Engineer: The target is 5-formyltetrahydrofolate cyclo-ligase from Alphaproteobacteria: MSEAAAKASLRSLLAQRRSALDPAWRKQASLRLAEQASGLPAPRHGGVVAGYLPIGEEIDPWPLIGVLTGAQCPVAAPVVVGKGRPLEFRILREGEPLEAGVMGTRHPAAGAPVVEPDFLIVPLLGFDRQGYRLGYGGGFYDRTLARLRRQRAIVAAGVAFDEQEVDSLPRGAHDERLDWIVTPTRLLAMSDM

The starting nanobody, numbered sequentially, is: QVQLVESGGGLVQAGGSLRLSCAASGYTDSIAIMGWFRQAPGKEREGVAAMILIDDRPLYADSVKGRFTISRDKGKNTVYLQMDSLKPEDTATYYCAALAEGSNGIYKWHWGQGTQVTVSS

A model of the two together, with the target as the first chain:
């Protein structure tokens, strides 16, 4: 089975597994992520923390980000700016307009400042204990992490329900590894091993 | 609208104790986390302690672990901060804070007006 076919099969399985979770538990689990904040590296003073605006059944990172930043760091959200390109990040402020993006996403309007985050909270469909994630197939975070890592030190933390773990993910040459994985019950520091 | 009212600050000698309280009112169903931040003169506001309300799970800054205890009154949207073994470096304005879900699903902090804690040596 090709890498692409294996990933497609896993995406279907993991999406189904996530849909099977109780919706009330999904909301509670998003709040339980916030318990893990003290075990993560502190964001740099004045540094930008990127979250994502959750869609569908994604775990919500914003309670965790709220505790992690303590309202002291600027926050940003991703914008898809083209197929095959890294994500752009724009400052996210309450009360400022959001625009519709691809595949049901929302993002800050074009007038919001463009920034380069050094702490990223990353969405995923699945993860393994080696620190790799399975995304939705666009490769946006792999390109984004690769670009940012060439230019600066960053922290990349994936967030997930515990049920999104698999034993081993199929990997491509360009798959970028996460530094951390955070679930409602676990904080996993990823090693080079 | 979430409104937060702190009380219980004051002047205390080093080694002493104080108890702060914070009552939330208004649209309180959206509150997920209540807690305390502090700001000393010339310093940035920093987190002290918080409680995740769904299961009363406390979180503490390292600088206060073992000395401060956050708790909640059952059936009320009121949290307390018991501050023991106070040190001069605990001197600050203490702000009650609530992390609540807003429009667009983004969580934001709501703040009280603050209460002064002064610890003399």

Analyst: All structures and binding effects here are computed predictions, with no experimental measurement behind them.

Engineer: The first step is Y107F/K108S, in the binder's CDR3. Y107 rests against target L31, W62 and P63, and K108 forms a salt bridge with target E94.

Analyst: The calculation has no clear preference, so the starting design remains the reference. F107 keeps W62 and P63 but loses L31, while S108 only grazes E94. Apparently neither the tyrosine hydroxyl nor that salt bridge is essential.

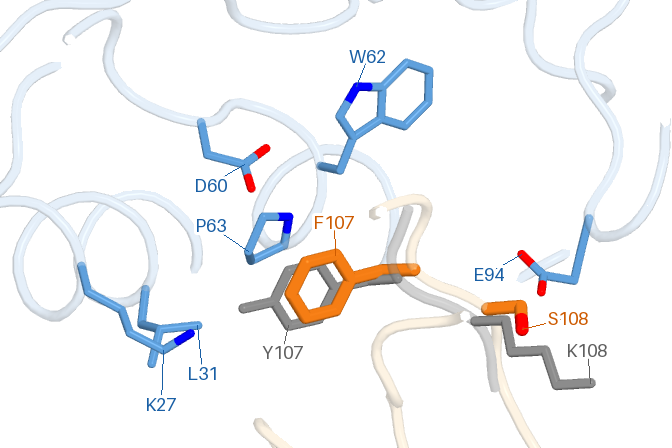
Y107F/K108S near target W62, P63 and E94, with old side chains gray, new ones orange and target residues blue. Dashes in these pictures mark polar contacts in a single prediction; the text follows the consensus of the predictions, so the two can differ.

Engineer: What about I106L/Y107N? I106 lies against target L53 and L92, beside Y107 on its hydrophobic patch.

Analyst: That is strongly disfavored, and no reliable binding pose emerges. Small, polar asparagine probably covers W62 and P63 poorly, though the leucine may contribute.

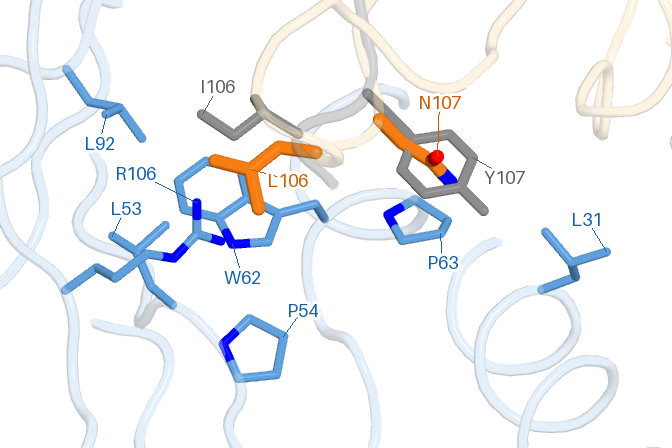
I106L/Y107N near target L53, W62, P63 and L92.

Engineer: And L59P/Y107G? Besides the ring at 107, this replaces a CDR2 leucine touching target E35.

Analyst: The calculation disfavors it. P59 has no stable contact, G107 just brushes W62, and binder R45 loses its backbone hydrogen bond to target Q72. Lost packing is a plausible cause, and both substitutions also alter backbone flexibility.

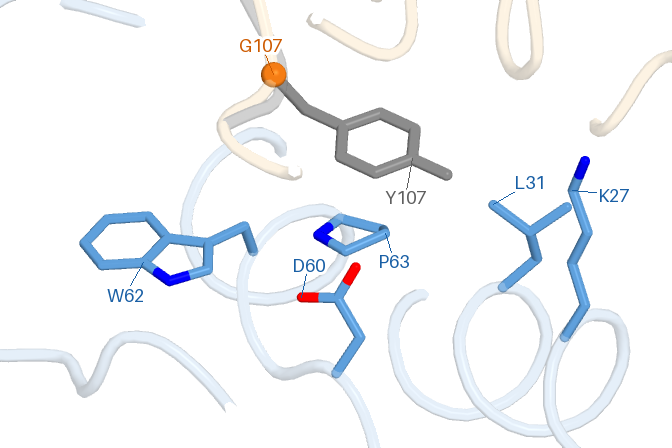
Y107G near target L31, W62 and P63.

Engineer: Next is R57S/E101R/I106G. R57 pairs with target E35 but sits near positive R32, E101 pairs with target K27, and I106 contacts L53 and L92.

Analyst: This is disfavored too. S57 hydrogen-bonds to E35, but R101 finds no lasting partner and G106 scarcely reaches target W62. Binder S103 gains hydrogen bonds to target E94 as K108 loses its salt bridge there. The new bonds seem not to repay the lost charge pairs and packing.

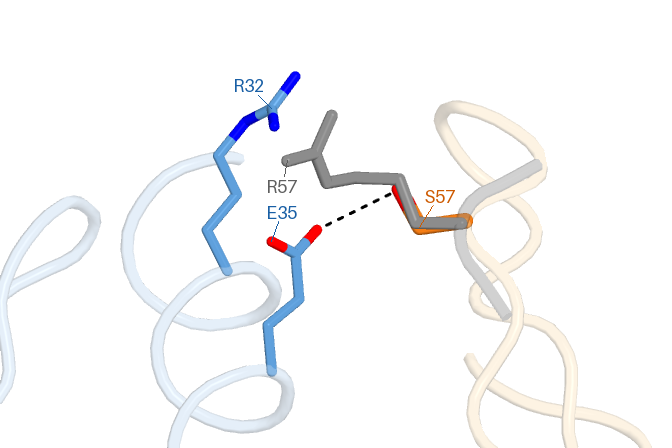
R57S near target R32 and E35.

Engineer: How does I54E/Y107M fare? I54, in CDR2, touches target Q28, and Y107 covers L31, W62 and P63.

Analyst: It is disfavored, although E54 hydrogen-bonds to Q28 and reaches L31, and M107 retains W62 and P63. A charge beside hydrophobic L31 may be costly, or flexible methionine may replace a flat ring poorly.

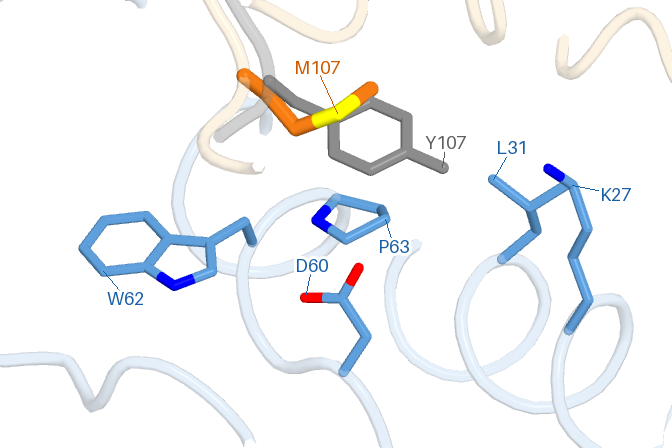
Y107M near target L31, W62 and P63.

Engineer: Consider I52V/K108R. I52, in CDR2, meets target A34 and E35, and K108 has its salt bridge to E94.

Analyst: The calculation favors this pair, and it becomes the reference. V52 touches only E35, and R108 lies against E94 without a salt bridge. Both keep the original chemical character, and the contacts do not explain the gain.

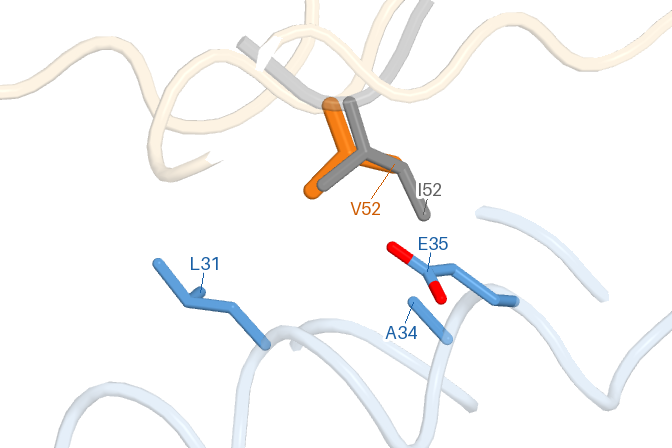
I52V near target A34 and E35.

Engineer: Then D55Q/L99Y/W109F? D55 pairs with target R32, close to negative E35. In CDR3, L99 touches target P63 and G66, while W109 covers G66, G70 and A71 and hydrogen-bonds to the G66 backbone.

Analyst: These are disfavored together. Y99 adds a hydrogen bond to the backbone of target W62, but F109, lacking the indole NH, loses the one to G66. Q55 contacts R32 and E35 with no salt bridge, and binder R57 loses its own to E35. Those polar losses may outweigh the gain.

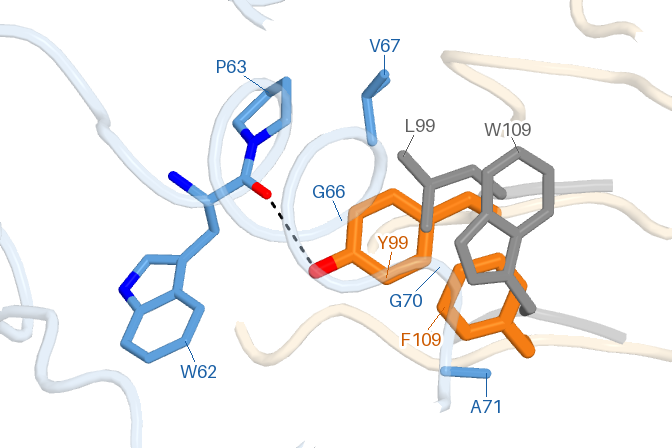
W109F/L99Y near target W62, P63, G66 and A71.

Engineer: What of D55R/L59E/R108Y? The old residues contact target R32, E35 and E94, respectively.

Analyst: Again the calculation disfavors the change. R55 pairs with E35 but now has a like charge nearby in R32. E59 leaves E35 and skims target S38, and Y108 rests on target R93 and E94. Reversing the charge at 55 may simply exchange one repulsion for another.

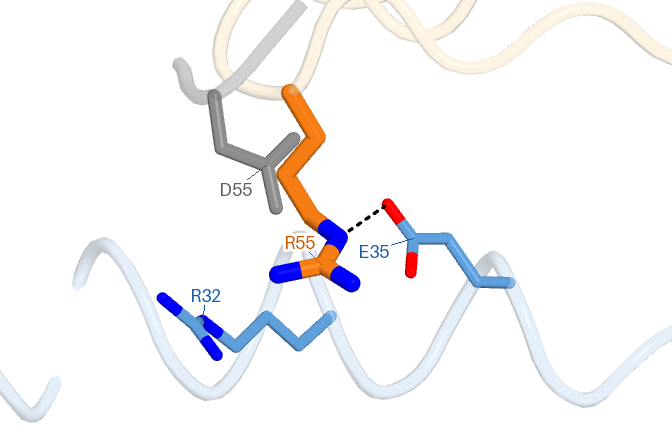
D55R near target R32 and E35.

Engineer: Take Y107L/W109Y. In the reference, Y107 sits on target W62 and P63, and W109 spans G66, G70 and A71.

Analyst: It is heavily disfavored, with no dependable pose. Leucine has no ring and tyrosine cannot reproduce the indole's geometry, so two neighboring anchors may weaken at once.

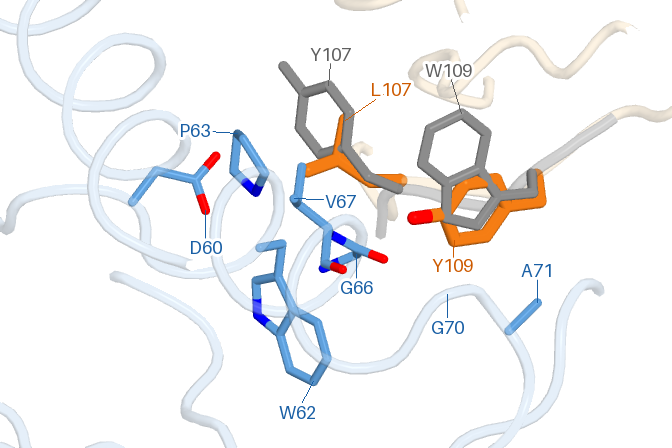
Y107L/W109Y laid onto the reference pose, near target W62, P63 and G66.

Engineer: And I54S/G105R/I106G? I54 touches target Q28 and L31, G105 grazes target D60 and W62, and I106 meets L53 and L92.

Analyst: The calculation strongly disfavors this and cannot place the binder with confidence. Stripping hydrophobic side chains from two loops is a likely reason, though the arginine's share is unknown.

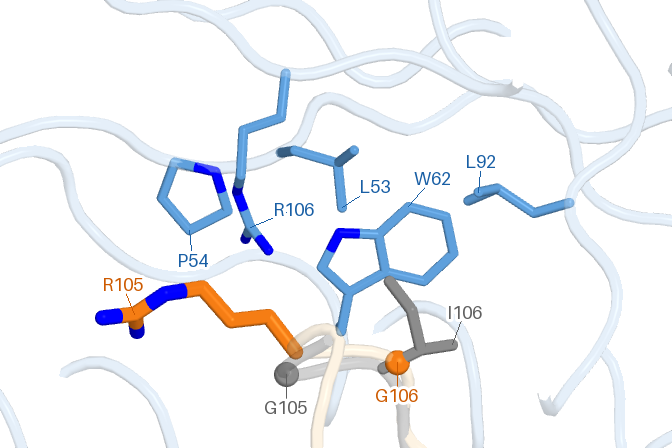
I106G/G105R laid onto the reference pose, near target L53, W62 and L92.

Engineer: Now M34R/I54V. M34, in CDR1, has no consistent target contact, and I54 rests on Q28 and L31.

Analyst: This is strongly favored and becomes the reference. V54 keeps both contacts and adds target R32, so the shorter side chain may fit that helix more closely. R34 also makes no stable contact, but it could act indirectly, and neither substitution can be credited alone.

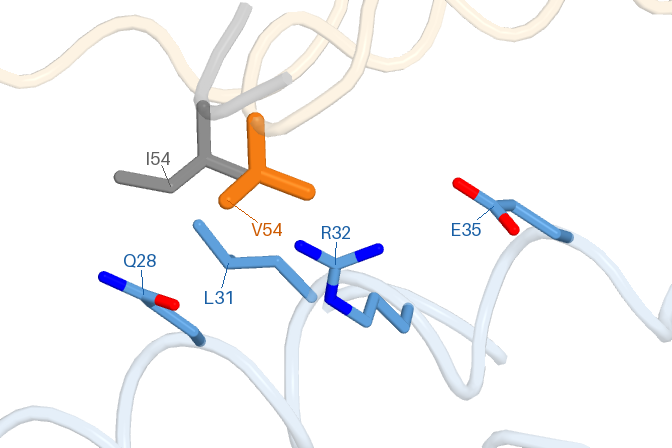
I54V near target Q28, L31 and R32.

Engineer: What happens with D55Y/L99I? D55 still pairs with target R32, and L99 touches P63 and G66.

Analyst: It is disfavored by a wide margin, and the pose is uncertain. Tyrosine may be too bulky beside R32 and E35, or isoleucine's branching near the backbone may not suit 99.

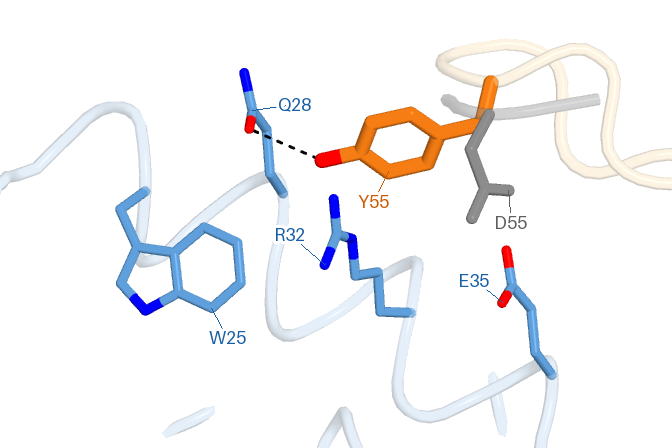
D55Y near target Q28, R32 and E35.

Engineer: And D55N/L59P, replacing that same aspartate and the leucine against target E35?

Analyst: The calculation strongly disfavors it. N55 hydrogen-bonds to E35, while P59 has no stable contact. Binder S103 and N104 gain hydrogen bonds to the target backbone, but framework F37 and R45 lose target G70 and Q72. Proline may distort CDR2 and shift the binder, as that Q72 bond also disappears with the earlier L59P.

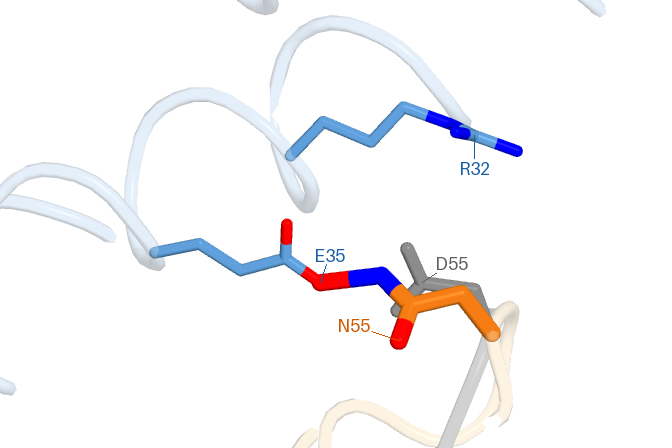
D55N near target R32 and E35.

Engineer: Next, I33V/D55S/R57K. I33, in CDR1, only brushes target A34, P63 and V67. D55 pairs with R32, and R57 lies against E35.

Analyst: This set is favored, making it the reference. V33 settles against V67, S55 hydrogen-bonds to E35, and K57 keeps contact with E35. Binder Y107 gains a hydrogen bond to target K27, V52 regains A34, and W109 reaches V67. Small, neutral serine may suit the mixed charges, but asparagine also bonds to E35 in a disfavored design, so that bond alone is no explanation.

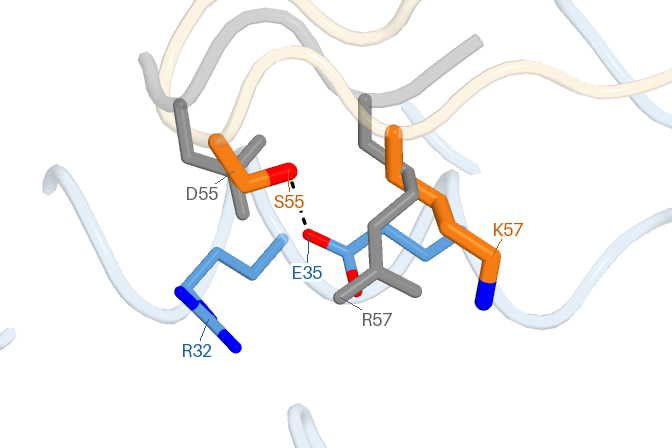
D55S/R57K near target R32 and E35.

Engineer: How about G105P/I106V? G105 hardly reaches target D60 and W62, and I106 now contacts W62 and L92.

Analyst: The calculation rates it about level, and the reference stays. P105 adds target L53 and V106 keeps both partners, while Y107 loses its bond to K27 and W109 loses G70. The gains and losses may cancel.

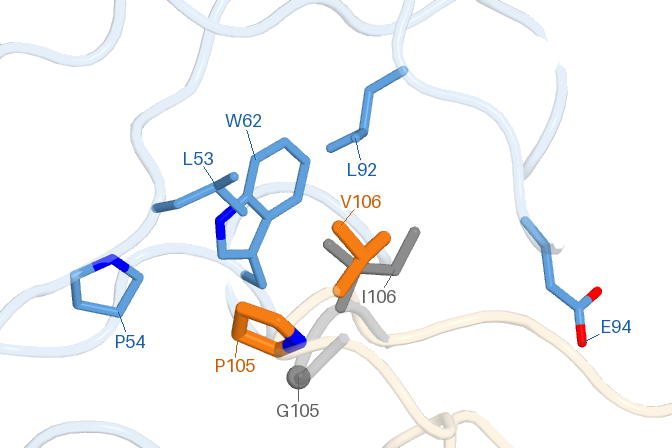
I106V/G105P near target L53, W62 and L92.

Engineer: And L99F/G102Q/G105K? L99 sits on target P63 and G66, G102 grazes E94, and G105 grazes D60 and W62.

Analyst: It is neither favored nor disfavored, so it is not carried forward. F99 keeps leucine's partners, Q102 meets E94, and K105 barely reaches target R106. Binder L59 and N104 lose their contacts with target E35 and L98, perhaps offsetting any gain.

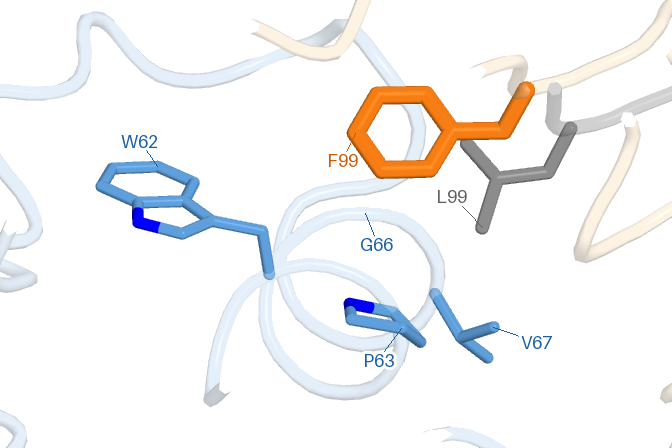
L99F near target P63 and G66.

Engineer: Which design is best overall?

Analyst: The one carrying I33V/M34R/I52V/I54V/D55S/R57K/K108R, which has a confidently modelled interface and is strongly favored over the start: QVQLVESGGGLVQAGGSLRLSCAASGYTDSIAVRGWFRQAPGKEREGVAAMVLVSDKPLYADSVKGRFTISRDKGKNTVYLQMDSLKPEDTATYYCAALAEGSNGIYRWHWGQGTQVTVSS

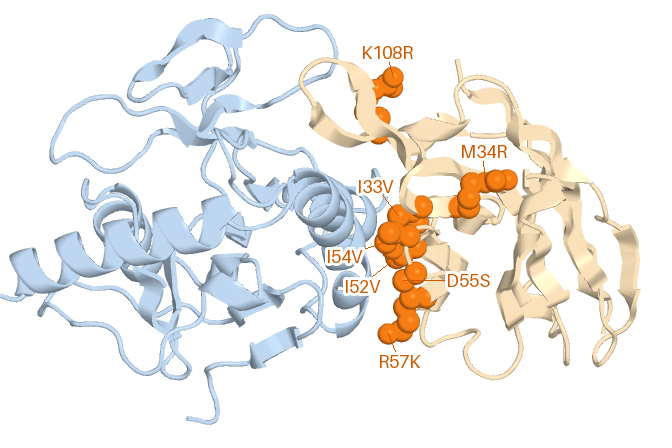
The final complex, with the target pale blue, the binder pale orange and side chains that differ from the start as orange spheres.

Engineer: What does this target want from a binder?

Analyst: The predictions favor hydrophobic CDR3 side chains over target W62, P63, G66 and L92. That means an aromatic ring at 107, tryptophan at 109 bonding to the G66 backbone, isoleucine or valine at 106, and leucine or phenylalanine at 99. Around these, binder E101 pairs with target K27, and R108, in the final design, with E94. Framework F37, E44 and R45 hold target G70, H45 and Q72.

Along the target helix from Q28 to E35, the calculation favors compact valines at 52 and 54, with serine at 55, lysine at 57 and leucine at 59 around E35. The best design also has V33 against target V67, and R34, whose role is unexplained.

The changes to avoid are losing the ring at 107, shrinking 109, glycine at 106, proline at 59, polar residues at 54 and bulky ones at 55. Every step combines substitutions, so these preferences are inferred from groups rather than isolated effects.